Designing a nanobody for a DUF59 domain

How do you grip a surface made mostly of small, nonpolar side chains? This site on a DUF59 domain-containing protein from a Geodermatophilaceae bacterium offers helices and loops rich in alanine and valine, some exposed backbone, and a few charges of both signs.

The target: MTKPATLDEARNAKPALLAALAGDARVNGVGLGYDPAAGYLLKVNVTVPEAADVVPAVVAGVPVRTEVVGTIRPQ

The starting nanobody: QVQLVESGGGLVQAGASLRLSCAASGSISDIRIAYMGWYRQAPGKQRELVAAIYARGDSTNYADSVKGRFTISRDRAKNMVYLQMNSLKPEDTAVYYCNFLYMRGRALLESWGQGTQVTVSS

Folding the sequences together gives this model.
Amino acid sequence: MTKPATLDEARNAKPALLAALAGDARVNGVGLGYDPAAGYLLKVNVTVPEAADVVPAVVAGVPVRTEVVGTIRPQ
Amino acid sequence: QVQLVESGGGLVQAGASLRLSCAASGSISDIRIAYMGWYRQAPGKQRELVAAIYARGDSTNYADSVKGRFTISRDRAKNMVYLQMNSLKPEDTAVYYCNFLYMRGRALLESWGQGTQVTVSS
């Protein structure tokens, strides 16, 4: 793709991504992001690295990035 | 391409039951279903979610207006989804649409059926 995703495209893609990830306790949230090279994108926060395997890389032409975010961890 | 075909609609009296079916076909050998849902649209109204089933754990979600009357279920082997509609009311009159979200590789894709009419007379 030669065209970065717009804010409206990312907002419009978010509901499908939420529906696909619904019910997975390892998914903390889905938000909007921005990268100067890629444009607007969706960010998925997960609690463990293994959860990244169920997250799409693209939805309706909008890139999706997964970040592992901590909750309380045993020491 | 995944194609969806609904069936089971019709004209019934209030209090009756109907069962809608939705069959997925086409290029389905390399997909993973993530979400299956039923939506409806009545004349002059926006399309609304009726019931959904998520592939993970088969958890379900229902619109408040249909809880206790409608049940969504699926056949994993046949990639089918069903909507059992009991105690039908005139306000359930609508075109009912089947919706799948599925993964092909790392892309999340969406398909809709053509819809099936449900008419409930008083």

All structures and outcomes here are computed, not measured. Numbering is sequential along each chain, without an antibody scheme. Each design mutates the current lead, which is initially the starting nanobody.

Which direction does binding move with Y54L, A55R and R56V in CDR2? Upward, by prediction, making this the current lead. The salt bridge to target D24 passes from binder position 56 to R55, which also rests against target V54, though still near the target's like-charged R26. V56 covers target G23 and D24, while L54 keeps the contact with target A22. The relocated arginine plausibly helps, but the three mutations share the credit.

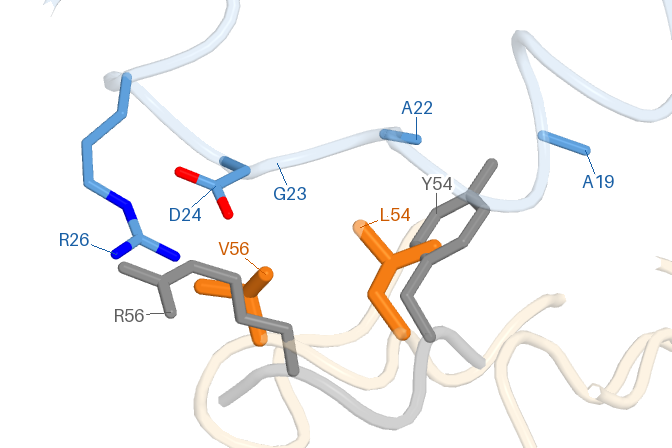
R56V and Y54L near target A22, G23 and D24, with old side chains gray, new ones orange and target residues blue. Dashes in these pictures mark polar contacts in a single prediction; some don't hold up in repeat predictions, and the text doesn't count them.

Consider Y35I with L54M. Does the pair raise, lower or preserve binding? It sharply lowers predicted binding. Binder Y35, in CDR1, lay against target A19, and L54 against target A22. The variant has no reliable pose, so its new contacts are unknown.

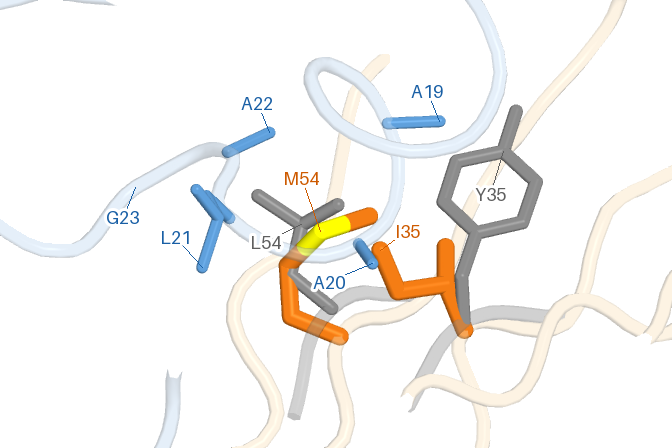
Y35I and L54M laid onto the lead's pose, near target A19 and A22.

Would ordering V56I, L101Y and L108E give you a better binder? No, a far worse one is predicted, with no dependable placement. In CDR3, L101 touched target A16 and A19, while L108 nestled among target A16, A20, P56 and V59. Burying a charged glutamate there is probably costly.

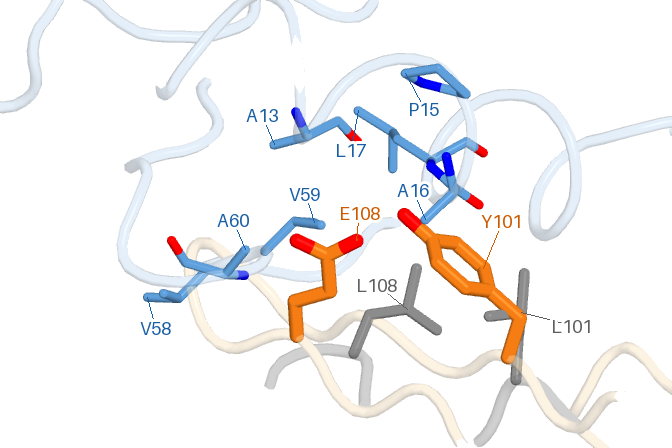
L108E and L101Y overlaid on the lead's pose, near target A16 and V59.

How does binding shift, if at all, with L54G and A107I? It shifts upward in the prediction, and both mutations are carried forward. Glycine gives up the contact with target A22, while isoleucine leans on target V58, which alanine only grazed. Extra nonpolar contact or a more flexible CDR2 could be responsible.

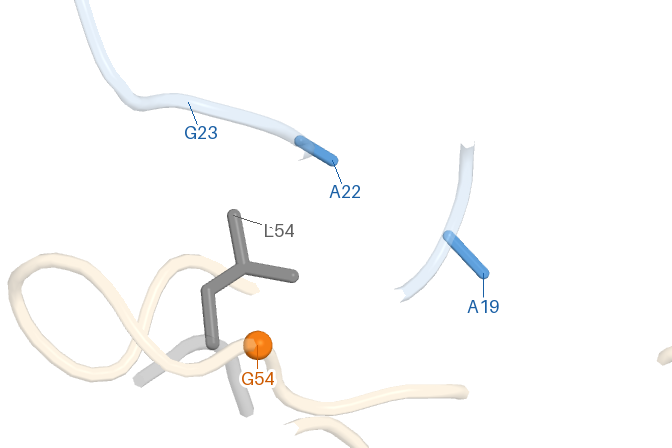
L54G beside target A19, A22 and G23.

What would you expect from Y35R and R106K? Expect stronger binding, and a new current lead. R35 only brushes target A19. K106 keeps arginine's hydrogen bonds to the target backbone at V55, A57 and V58, and adds one at A52. Binder R32 also gains one to the backbone of target D53. These added bonds may explain the improvement.

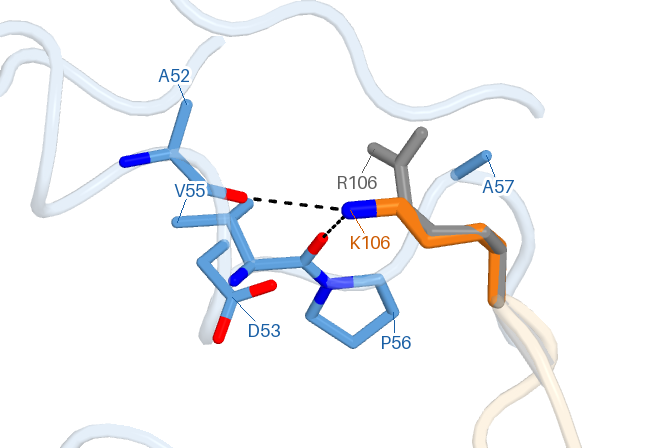
R106K beside target A52, V55 and A57.

Which way does binding go with R55Y, L101M and L108F? Steeply downward, as modelled, without a settled pose. Tyrosine cannot keep the salt bridge to target D24, and both leucines facing target A16 change shape, so several causes are possible.

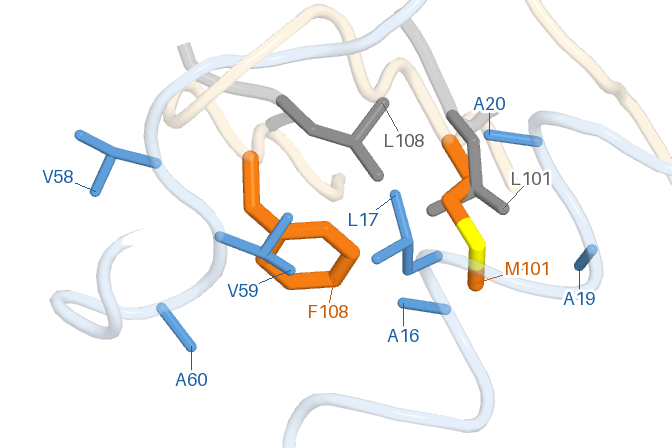
L108F and L101M on the lead's pose, near target A16, A20 and V59.

Take R35Y with M103R. Is binding raised, lowered or preserved? Predicted binding is greatly lowered, and the pose becomes uncertain. Binder M103 rested on target P56. Since earlier leads carried Y35, a charge beside that nonpolar ring is the likelier problem.

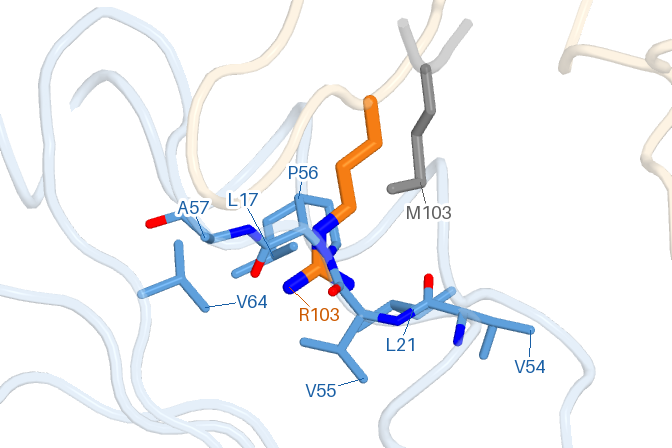
M103R on the lead's pose, near target V54 and P56.

Would A34V, V56M and K106F make a better binder? No, the prediction is much worse, with no clear placement. Binder A34 met target A20, and V56 met target G23 and D24, where larger residues may crowd. Phenylalanine also lacks lysine's ability to hydrogen-bond through its side chain.

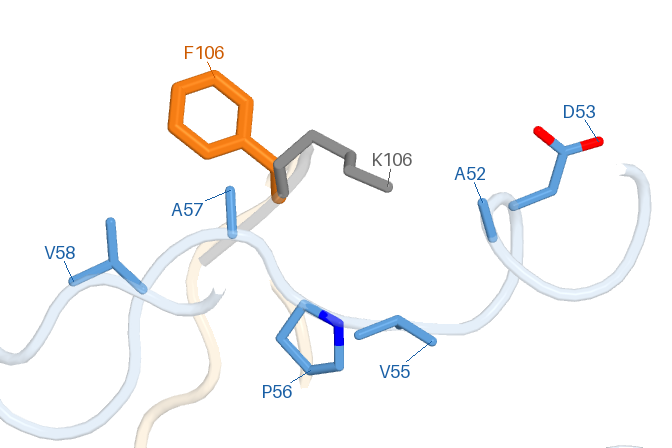
K106F beside target A52, V55 and A57.

Can you tell how binding shifts with L101Y and M103F? It is computed to shift far downward, leaving no trustworthy pose. Rigid rings may fit poorly where leucine met target A16 and A19 and flexible methionine met target P56.

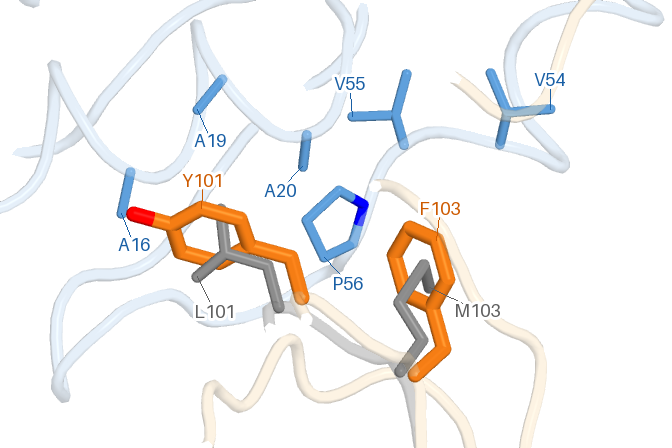
L101Y and M103F near target A16, A19 and P56.

What should happen with R32S and R35V? Expect much weaker binding, with the pose unresolved. Serine is probably too short to reach the backbone of target D53 as R32 did. The faint contact between R35 and target A19 says little about valine's part.

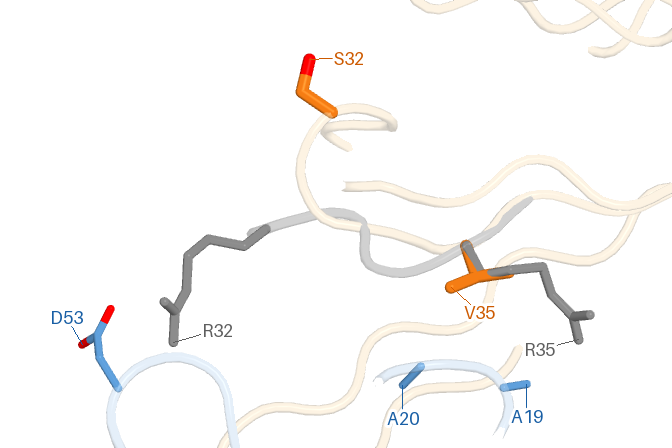
R32S and R35V on the lead's pose, near target A19 and D53.

Where does binding move with K106I and I107Y? Far downward, in the prediction. Y107 presses on target V58, which I107 only skims in the current lead, but I106 loses the hydrogen bonds to target A52, V55 and A57. The pose shifts and binder R55 loses its salt bridge, suggesting that lysine helps hold the whole interface in register.

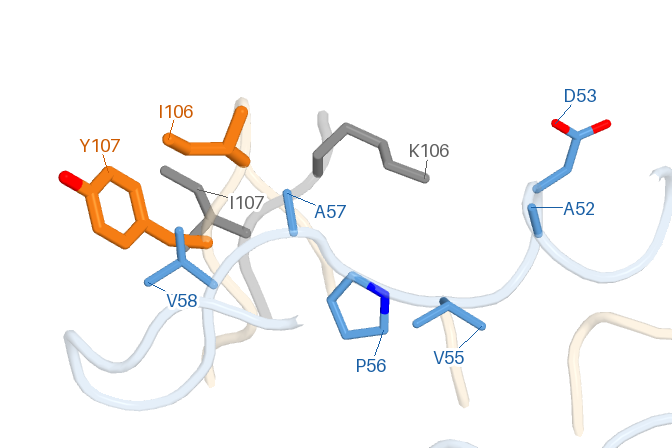
K106I and I107Y beside target A52, V55, A57 and V58.

Consider R32K, L101Y and I107Y. Do they raise, lower or preserve binding? They lower modelled binding severely. The original residues touched target D53, A16 and A19, and, lightly, V58. Tyrosine at binder position 101 is again a suspect, but no credible pose emerges to explain the loss.

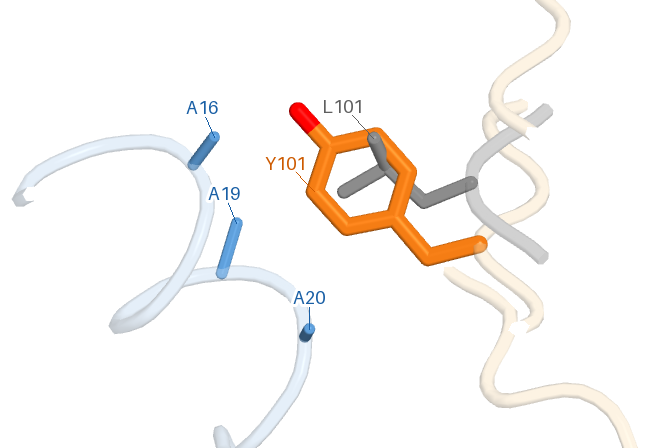
L101Y facing target A16, A19 and A20.

Would ordering R55K with L108I improve on the current lead? No, it gives a far worse predicted binder that cannot be placed reliably. Lysine keeps the charge facing target D24 but has less reach, and isoleucine branches closer to the backbone than leucine. Shape seems to matter at one or both positions.

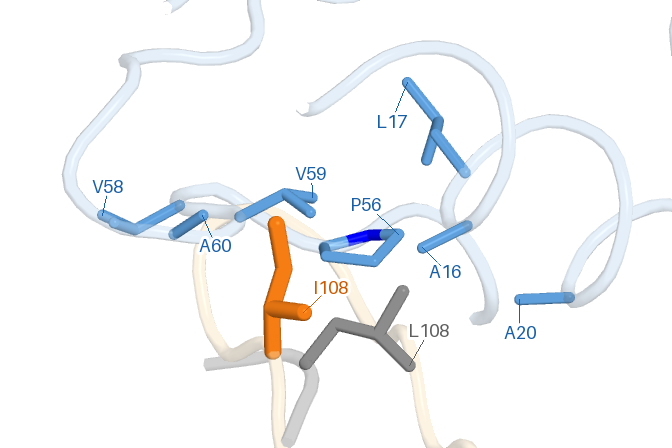
L108I on the lead's pose, among target A16, A20, P56 and V59.

How does binding respond to K106G and L108F? Computed binding drops steeply, and no firm pose remains. Glycine removes the side chain that reached target A52 and V55, while phenylalanine may overfill leucine's niche.

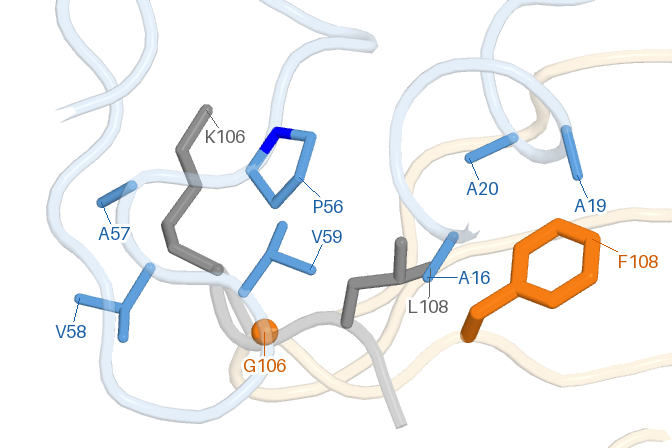
K106G and L108F near target A20, P56, A57 and V59.

What would you expect of V56R with I107D? Expect far weaker binding, with placement in doubt. Arginine faced target D24 from this position at the start, but now adjoins binder R55 and may crowd positive charge near target R26. Aspartate is also an unlikely partner for target V58.

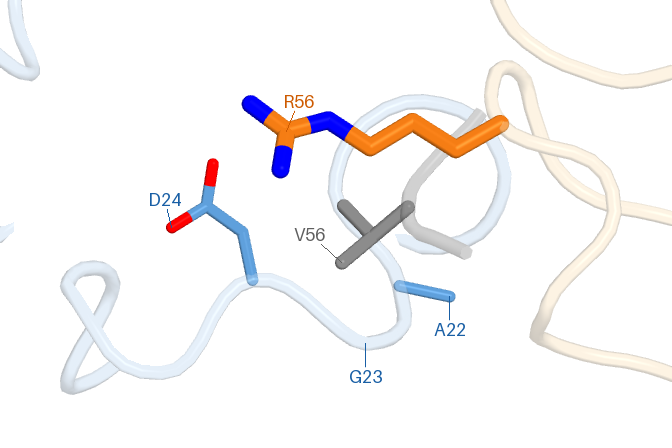
V56R on the lead's pose, near target G23 and D24.

Which direction do R55V, V56N and L108I take binding? Sharply downward, by prediction, with no convincing pose. Valine cannot pair with the charge of target D24, although altered packing at binder positions 56 and 108 may also contribute.

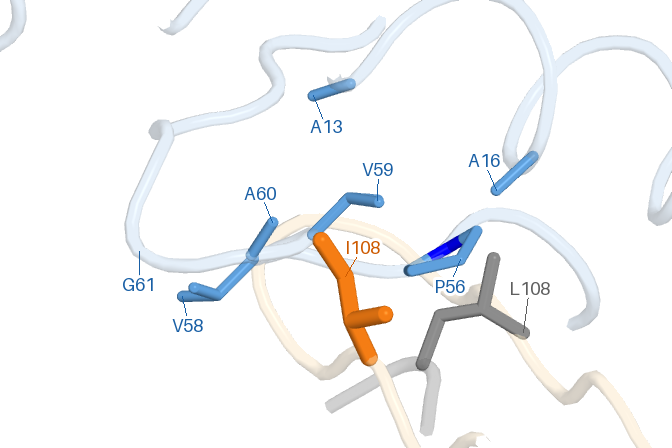
L108I on the lead's pose, near target A16, P56 and V59.

Take A34M with L101F. Does binding rise, fall or hold? Predicted binding falls a long way. M34 trades target A20 for V54, F101 spreads onto target A20, and binder L108 exchanges target A16 for L17. The added bulk may disturb a close fit, though these contacts hardly explain so large a loss.

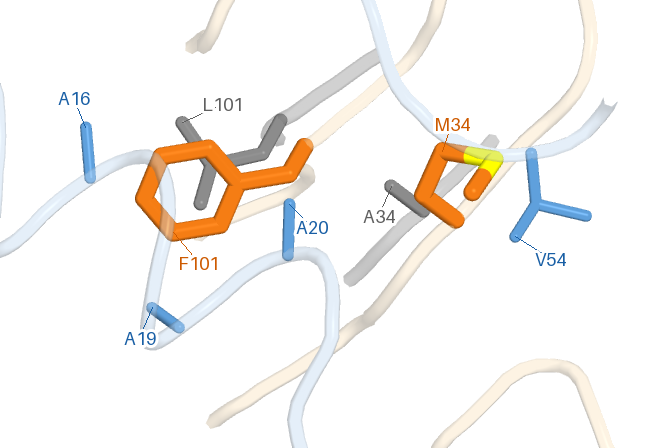
A34M and L101F near target A16, A20 and V54.

Would A34W, R35K and L101F give you a better binder? No, a much worse one is predicted. W34 reaches target V54, F101 adds target A20, and K35 hydrogen-bonds to the target backbone at A19 and A22. However, binder R32 loses its hydrogen bond and V56 leaves target G23 and D24, so the larger rings may be prying other contacts apart.

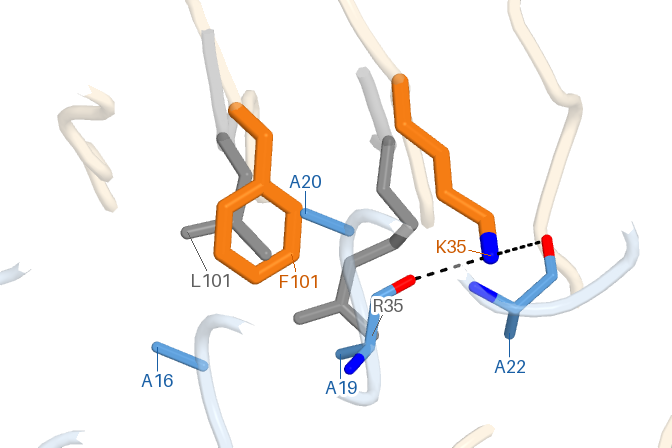
L101F and R35K near target A16, A19, A20 and A22.

The best design is therefore the fifth, predicted to bind far better than the start and with a confidently modelled interface. It carries Y35R, Y54G, A55R, R56V, R106K and A107I.

Its sequence: QVQLVESGGGLVQAGASLRLSCAASGSISDIRIARMGWYRQAPGKQRELVAAIGRVGDSTNYADSVKGRFTISRDRAKNMVYLQMNSLKPEDTAVYYCNFLYMRGKILLESWGQGTQVTVSS

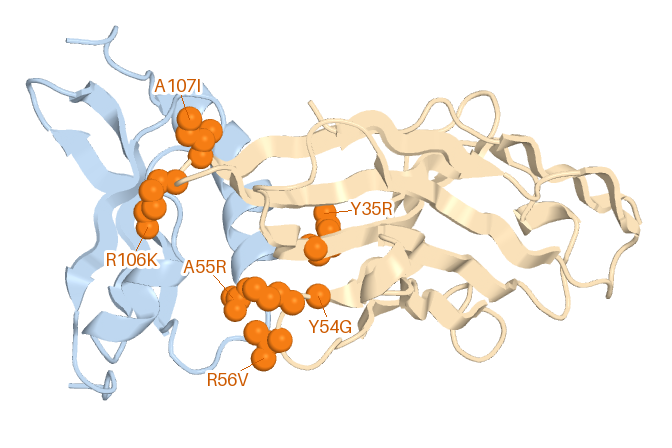
The final complex, with the target pale blue, the binder pale orange and side chains changed from the start as orange spheres.

What does this target want? The predictions favor modest nonpolar side chains against its nonpolar patch: binder A34 on target A20, L101 on target A16 and A19, M103 on target P56, and L108 between helix and loop. Around these, they favor long, positive side chains: R55 paired with target D24, and K106 and R32 bonded to the target backbone. Binder V56 covers target G23 and D24, while the CDR3 backbone pairs with target A57 and V58.

The predictions disfavor designs that enlarge binder A34, put rings at 101, 103 or 108, bring charge onto the nonpolar patch, or replace R55, K106 or L108. Because the mutations came in groups, each of these preferences is an inference.